# Designing a minibinder against a bacterial DUF2147 protein

The target, a bacterial DUF2147 domain-containing protein: MKKLGLILALMAFSCVSYAQSITEGTWWNEEKTSRVQFYEQGGKMYGKIVWLSEPTENGKPKVDKNNPKEALKSKPLMGLVFLKGFEKDGEKSWEDGTIYDPRNGKTYSSEMTLVSADQLDVRGYIGISLIGRTSEFTRYKGN

The starting minibinder, 86 residues long: MEKFSVASVEFKMKDKDGEIERKNSLVVIPASQGEYTEEDLKKFIPLFKEYFEKLGYKNVKPLHSKIRILTEEELKEVFKNFEEFQ

A model of the two together, with the target as the first chain:
């Protein structure tokens, strides 16, 4: 009885070890030109820019100048929510979200996969997820 | 009804100048002639890698792969969007 209870407790600890949520800490984009903070809202996952390697242009904050909506072109890139509405699909994947690319003003369907504790693959695609572009985000560890 | 088995692999690589490039690669067969499996996909990856290396690319790494059965209409959409990610 007591030995069986101990085994069960160890198995429970093993299950909890996967709880390194992507919302804990921040993530480098692949190019290491930005850091991204993930957060949940309304049962869905979102991602926003919280750091930029080049936060200014001509002495002013960089803005979302390629946004298709004129009223949004003057909004700063800092704080931009560019990953939106992902639904969790299992323990290590999220689907049915979107990724907005401020470099070209386009929005793509998106999915994400936690490949390891420190690597999150963020993929943008059009239509069926056969053709797309994967960006390898890595966990920020303070440097 | 016409169906196709499609396997895709996205690669990251460096060109001769060291610039990062990404390429999506597809293989397609009518489903009546056979359907790709995960084992087939594992065999396709080194073949695509060898092809890109013979063209002079380096550090060829698979990033994503998928197998789907598509209708002809769905397959046309895939090809229509192909250039967006090449």
């Amino acid at each position: 009885m007591k030995k069986l209870g101990l085994i069960l407790a160890l198995m429970a600890f093993s299950c909890v070890s996967y709880a390194q949520s992507i919302t804990e800490g921040t993530w480098w984009n692949e190019e290491k030109t930005s850091r991204v903070q993930f957060y949940e809202q309304g049962g869905k996952m979102y991602g926003k820019i919280v750091w930029l390697s080049e936060p200014t242009e001509n002495g002013k904050p960089k803005v979302d100048k390629n946004n298709p909506k004129e009223a949004l072109k003057s909004k700063p890139l800092m704080g931009l929510v560019f990953l939106k509405g992902f639904e969790k699909d299992g323990e290590k994947s999220w689907e049915d979200g979107t990724i907005y690319d401020p470099r070209n003003g386009k929005t793509y369907s998106s999915e994400m996969t936690l490949v390891s504790a420190d690597q999150l693959d963020v993929r943008g695609y059009i239509g069926i997820s056969l053709i797309g572009r994967t960006s390898e985000f890595t966990r920020y560890k303070g440097n | 009804m016409e169906k196709f088995s499609v396997a895709s692999v996205e690669f990251k690589m460096k060109d001769k100048d060291g610039e990062i490039e990404r390429k999506n690669s597809l293989v397609v067969i009518p489903a009546s002639q056979g359907e790709y499996t995960e084992e087939d996909l594992k065999k396709f990856i080194p073949l695509f890698k060898e092809y890109f290396e013979k063209l002079g690319y380096k550090n060829v790494k698979p990033l994503h792969s998928k197998i789907r059965i598509l209708t002809e209409e769905e397959l046309k959409e895939v090809f229509k969007n192909f250039e967006e990610f090449q």

The site comprised target strands bearing Lys106, Tyr108, Arg123, Arg133, Thr134 and Glu136, the nearby Glu30, and a greasy loop presenting Ile126, Ile128, Leu130 and Ile131. The binder faced it with three strands and its second helix. All structures and binding outcomes here came from computational prediction, not from experiment.

Each round mutated the best design so far, called the parent sequence, and was compared with it. Mutations always refer to binder residues.

## The strands and the target's charged patch

Round 1 introduced His64Phe/Phe82Leu, and the model found the design more likely to bind. On strand 3, Phe64 gave up histidine's hydrogen bonds to the target's Glu111 and Arg123 but still lay against Arg123, as aromatic rings often do. In helix 2, the smaller Leu82 maintained contact with the target's Ile131. Neither mutation could be credited alone, and both entered the parent sequence.

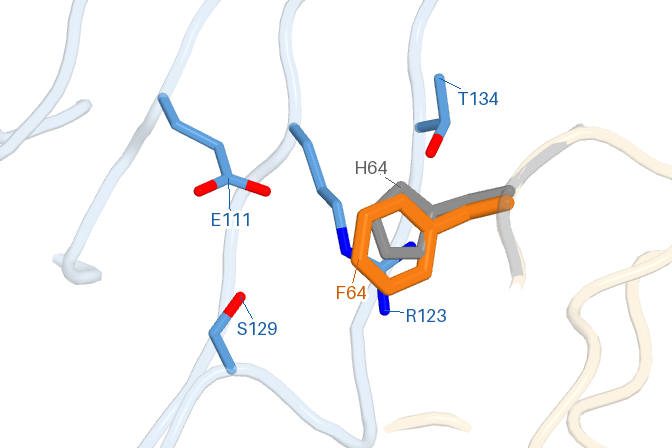
His64Phe near the target's Glu111 and Arg123, with the old side chain gray, the new one orange and target residues blue. In every panel, a dashed line is a polar contact in that particular model; the description keeps to bonds found in a majority of the models.

Round 2, Glu10Arg, brought a large predicted loss. This strand 1 glutamate had formed a salt bridge with the target's Arg123, hydrogen-bonded to Thr134 and rested against Arg133. The variant could not be placed reliably, plausibly because it put a positive charge between target arginines.

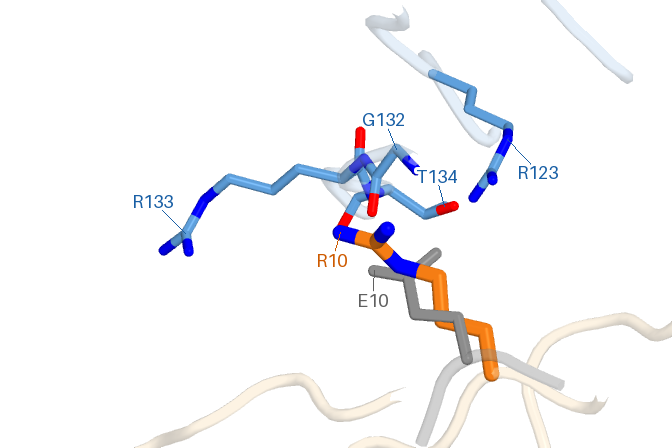
Glu10Arg laid onto the earlier design's pose, beside the target's Arg123, Arg133 and Thr134.

Arg22Lys, in round 3, was predicted to stabilize the complex and was retained. On strand 2, lysine preserved the salt bridge to the target's Glu30 and the hydrogen bond to the Thr134 backbone. It remained near the like-charged Arg133 but no longer pressed against it, so the slimmer cation may have fitted more comfortably.

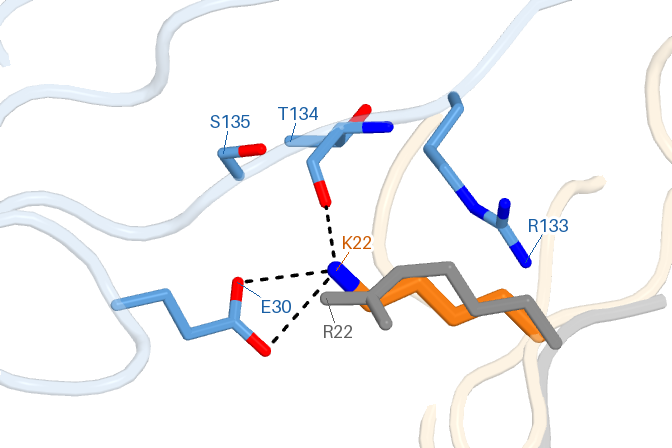
Arg22Lys with the target's Glu30, Arg133 and Thr134.

In round 4, Ser8Val/Glu10Gln/Lys12Met made binding much less likely, by the model, and left no trustworthy pose. These strand 1 mutations removed the hydroxyl beside the target's Leu130 backbone, the acid paired with Arg123, and the amine bridging Glu30 and Glu136. Losing so much polar pairing probably hurt, though the individual costs were unresolved.

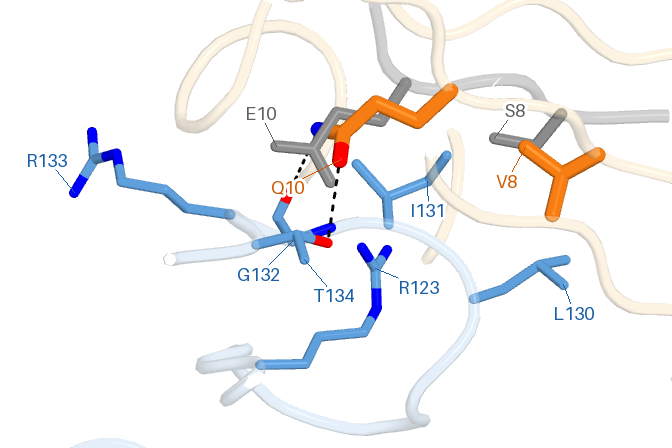
Glu10Gln and Ser8Val near the target's Arg123, Leu130 and Thr134.

With Lys61Arg in round 5 came a predicted gain, and a new parent sequence. Either residue reached from strand 3 to form a salt bridge with the target's Glu136, but arginine's broad guanidinium group may have met the carboxylate better. The binder's Lys22 also settled against the target's Arg133.

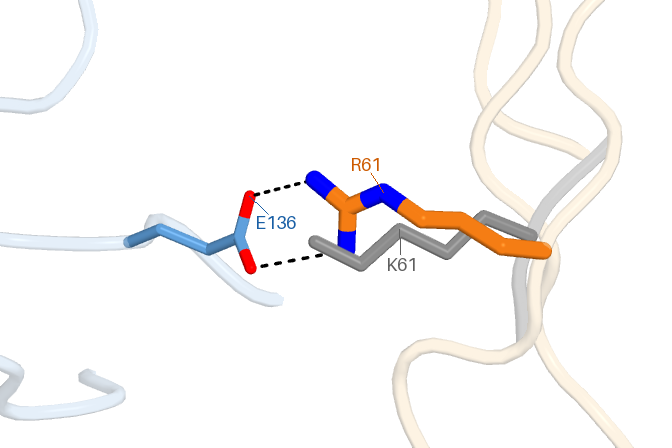
Lys61Arg beside the target's Glu136.

## The second helix and its surroundings

Round 6 combined Lys58Thr/Glu74Gln/Asn81Ala, giving a design expected to be a stronger binder; all three were carried forward. Loop position 58 and helix position 74 had no persistent target contact before or after. In the helix, Asn81 had touched the target's Ile126 and hydrogen-bonded to its backbone, whereas Ala81 leaned on Ile131. Alanine suits both helices and nonpolar neighbors, but its contribution was not isolated.

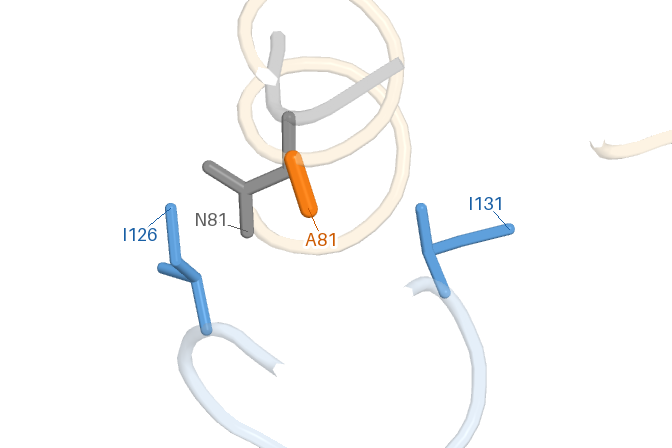
Asn81Ala with the target's Ile126 and Ile131.

## Around the target's Glu30, Arg123 and Thr134

Lys12Arg/Phe64Leu, in round 7, was predicted to destabilize the complex severely. Arg12 kept the salt bridge to the target's Glu30 but lost the one to Glu136. Leu64 fell away from the target's Arg123, and the binder's Leu63 left Thr134. Preserving charge and hydrophobicity was apparently not enough when shapes changed.

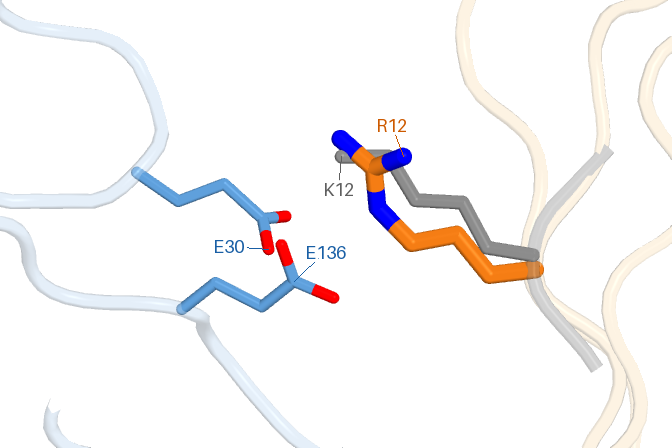
Lys12Arg with the target's Glu30 and Glu136.

Round 8 tested Glu10Gln/Lys22Glu, which was expected to be a far weaker binder. Gln10 still hydrogen-bonded to the target's Arg123 and Thr134, but a neutral amide cannot form a salt bridge. Glu22 kept its hydrogen bond to the Thr134 backbone while losing the pairing with Glu30, now a like charge. The surviving hydrogen bonds seemingly could not replace the ion pairs.

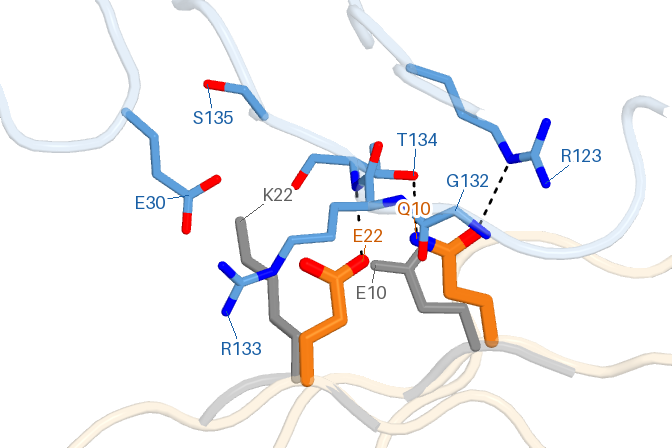
Glu10Gln and Lys22Glu among the target's Glu30, Arg123, Arg133 and Thr134.

For Lys22Ile/Glu84Asn in round 9, the predicted loss was large. Ile22 touched the target's Arg133 but offered nothing to Glu30 or the Thr134 backbone. In helix 2, Glu84 had formed a salt bridge with the target's Lys106, hydrogen-bonded to Tyr108 and touched Ile126; the shorter asparagine held none of them. This round could not separate the two effects.

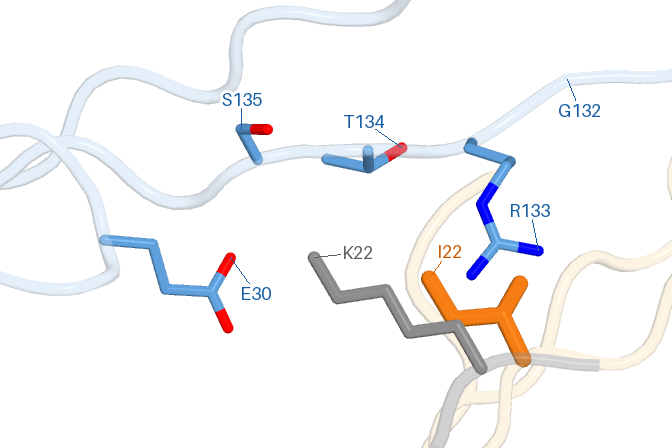
Lys22Ile near the target's Glu30, Arg133 and Thr134.

Round 10 made Leu63Glu, and by the model the design was far less likely to bind. The strand 3 leucine had covered the target's Thr134 and Glu136. No dependable pose emerged for the variant, but replacing that nonpolar cover with an acid next to Glu136 probably introduced repulsion.

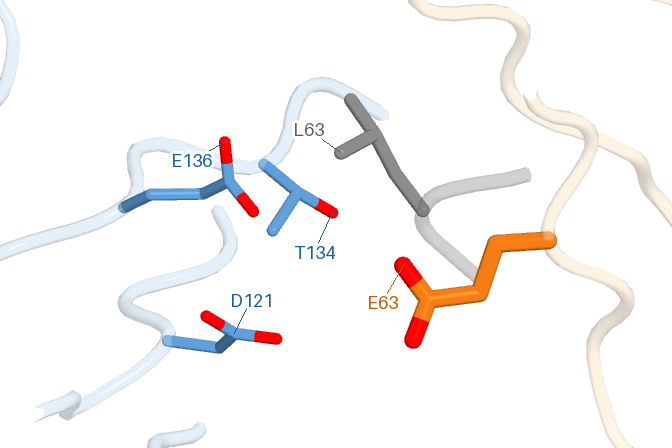
Leu63Glu laid onto the earlier design's pose, near the target's Asp121, Thr134 and Glu136.

## The target's Tyr108 and Ile131

Glu84Tyr left predicted binding essentially unchanged in round 11 and was not adopted. Tyrosine lost the salt bridge to the target's Lys106 but kept the hydrogen bond to Tyr108 and contact with Tyr108 and Ile126. The negative charge therefore seemed dispensable when another side chain could reach that surface.

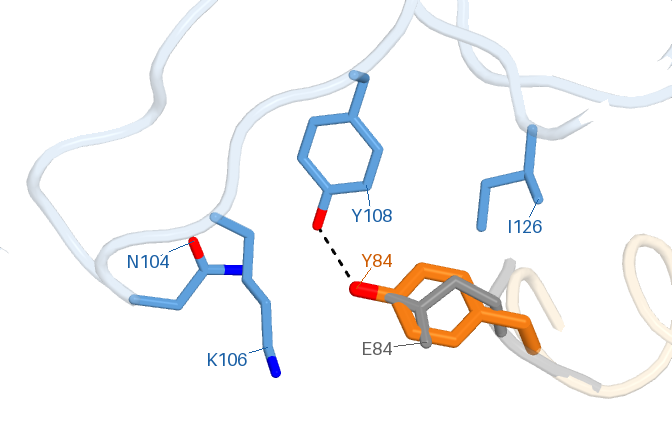
Glu84Tyr beside the target's Lys106, Tyr108 and Ile126.

Round 12, Leu26Met, made no appreciable predicted difference, so the parent sequence stood. Leucine on strand 2 had rested on the target's Ile131, which methionine only grazed. Meanwhile the binder's Phe64 reached the target's Leu130. Close packing at position 26 appeared to matter little.

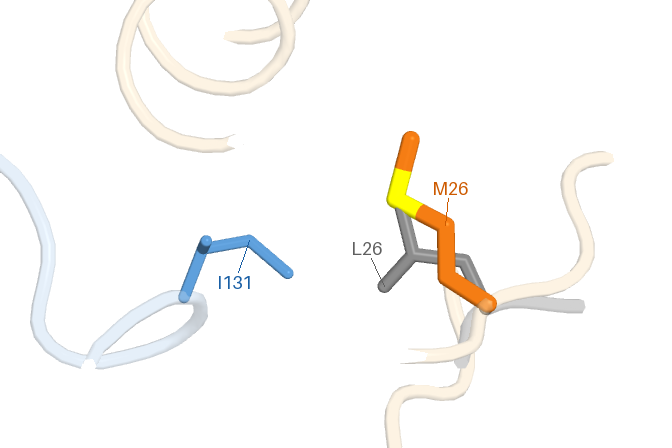
Leu26Met next to the target's Ile131.

In round 13, Glu10Met/Phe64Arg/Phe85Val was predicted to destabilize the complex greatly, and its placement was uncertain. The mutations removed the acid paired with the target's Arg123 and put a cation near that same arginine. They also shrank Phe85, the helix 2 ring nestled among the target's Tyr108, Tyr125, Ile126, Ile131, Gly132 and Arg133. Any of these could have contributed.

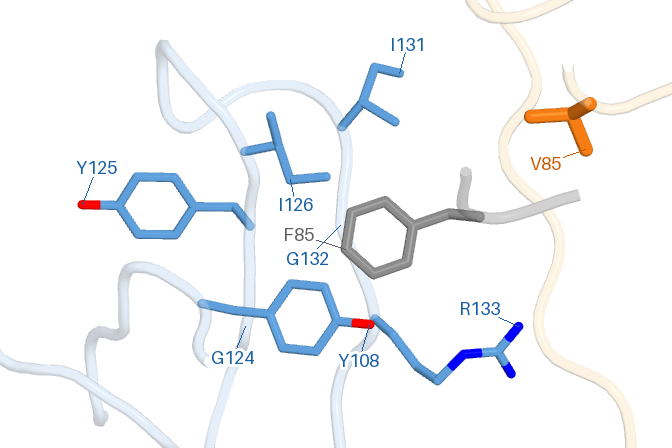
Phe85Val laid onto the earlier design's pose, among the target's Tyr108, Ile126, Ile131 and Arg133.

## The strands from the target's Glu30 to Leu130

Round 14 tried Lys22Ile alone, with a steep predicted loss. Isoleucine again touched the target's Arg133 but lost the Glu30 salt bridge and the Thr134 backbone hydrogen bond. The binder's Glu84 also slipped off the target's Tyr108. This mutation was thus sufficient for a loss like that of round 9, suggesting that position 22 needed its charged tip.

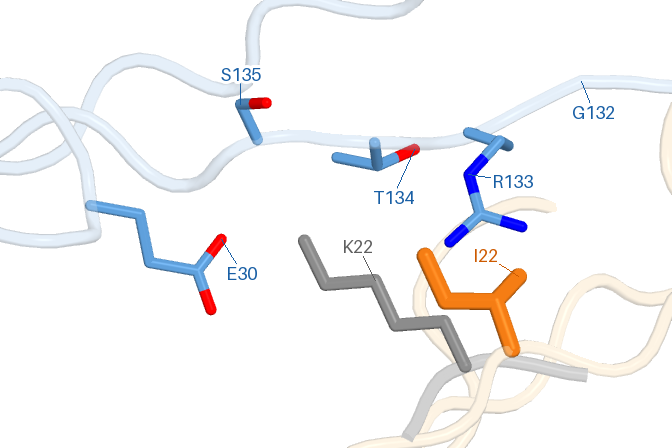
Lys22Ile with the target's Glu30, Arg133 and Thr134.

After Ser8Gly in round 15, the design was about as likely to bind, by the model, and the parent sequence stayed. Serine had touched the target's Leu130 and hydrogen-bonded to its backbone; glycine merely brushed it. The binder's Leu26 and Phe64 picked up contact with Leu130, perhaps compensating.

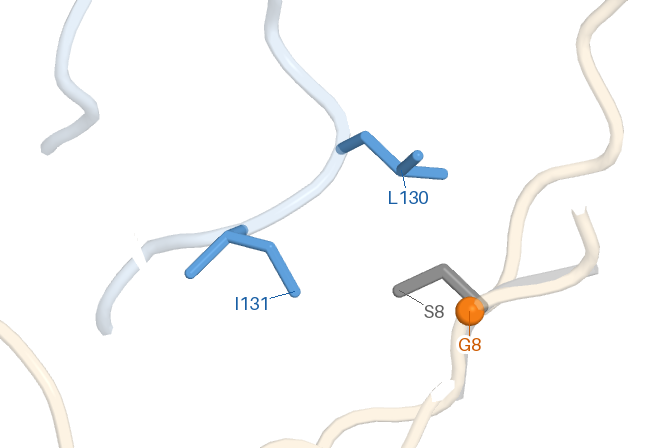
Ser8Gly near the target's Leu130 and Ile131.

Round 16 brought Ser8Phe/Leu26Val/Glu84Gln, and a much weaker binder was expected. Phe8 traded serine's hydrogen bond for contact with the target's Ser129, Leu130 and Ile131. Val26 scarcely reached Ile131, and Gln84 lost hold of Lys106, Tyr108 and Ile126. The binder's Val6, Leu70 and Val78 also shed contacts with the target's Leu130 or Ile128, so the bulky ring may have disturbed the loop's fit, although it was not tested alone.

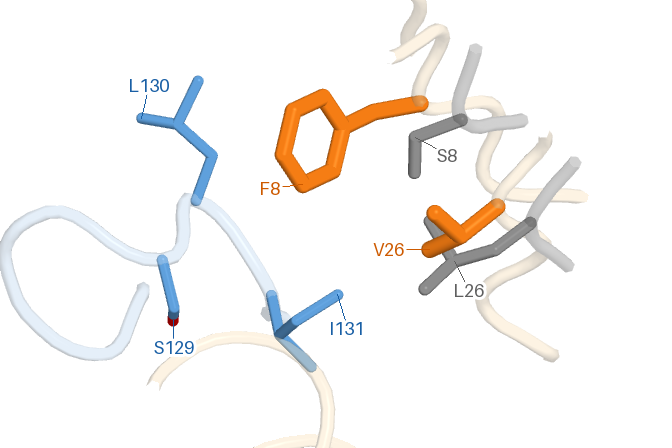
Ser8Phe and Leu26Val beside the target's Ser129, Leu130 and Ile131.

Glu10Asp/Lys22Arg/Arg68Gly, in round 17, produced a large predicted loss. The shorter Asp10 kept the salt bridge to the target's Arg123 but no longer engaged Arg133 or Thr134. Arg22 still paired with Glu30, with its charge close to Arg133, reversing round 3. On strand 3, Gly68 gave up arginine's contact with the target's Leu130. These effects could not be disentangled.

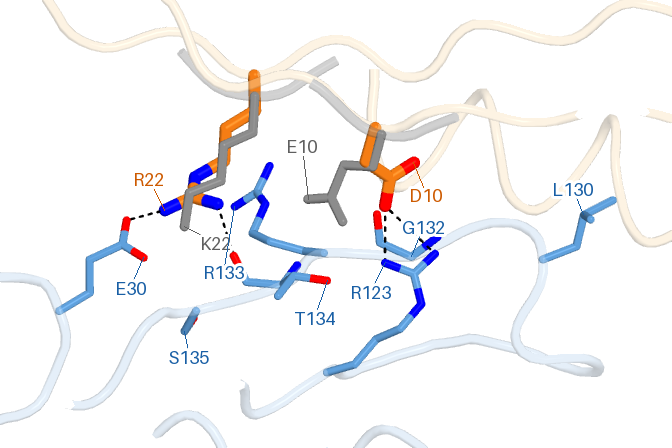
Glu10Asp and Lys22Arg with the target's Glu30, Arg123, Arg133 and Thr134.

## What the target wants

The best design was the parent sequence from round 6, carrying Arg22Lys/Lys58Thr/Lys61Arg/His64Phe/Glu74Gln/Asn81Ala/Phe82Leu. It had a confidently modelled interface and was predicted to be far more likely to bind than the starting design.

Its sequence: MEKFSVASVEFKMKDKDGEIEKKNSLVVIPASQGEYTEEDLKKFIPLFKEYFEKLGYTNVRPLFSKIRILTEEQLKEVFKALEEFQ

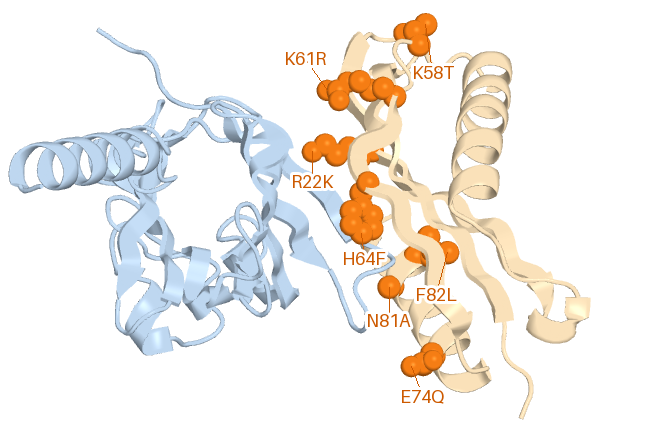
The final complex, with the target pale blue, the binder pale orange and side chains that differ from the start as orange spheres.

The predictions favored matched charges along the binder's strands: Glu10 for the target's Arg123, Lys22 for Glu30, and Arg61 for Glu136. Lys12, bridging both target acids, was supported only by combined mutations.

They also favored nonpolar cover, with the binder's Leu63 over the target's Thr134 and Phe64 against Arg123. The binder's Val78, Ala81, Leu82 and Phe85 gathered around the target's Ile131, though none was tested alone. Position 8 tolerated serine or glycine, position 26 leucine or methionine, and position 84 glutamate or tyrosine.

The clearest things to avoid, by the model, were a positive charge at binder position 10, an uncharged hydrophobe at 22 and an acid at 63.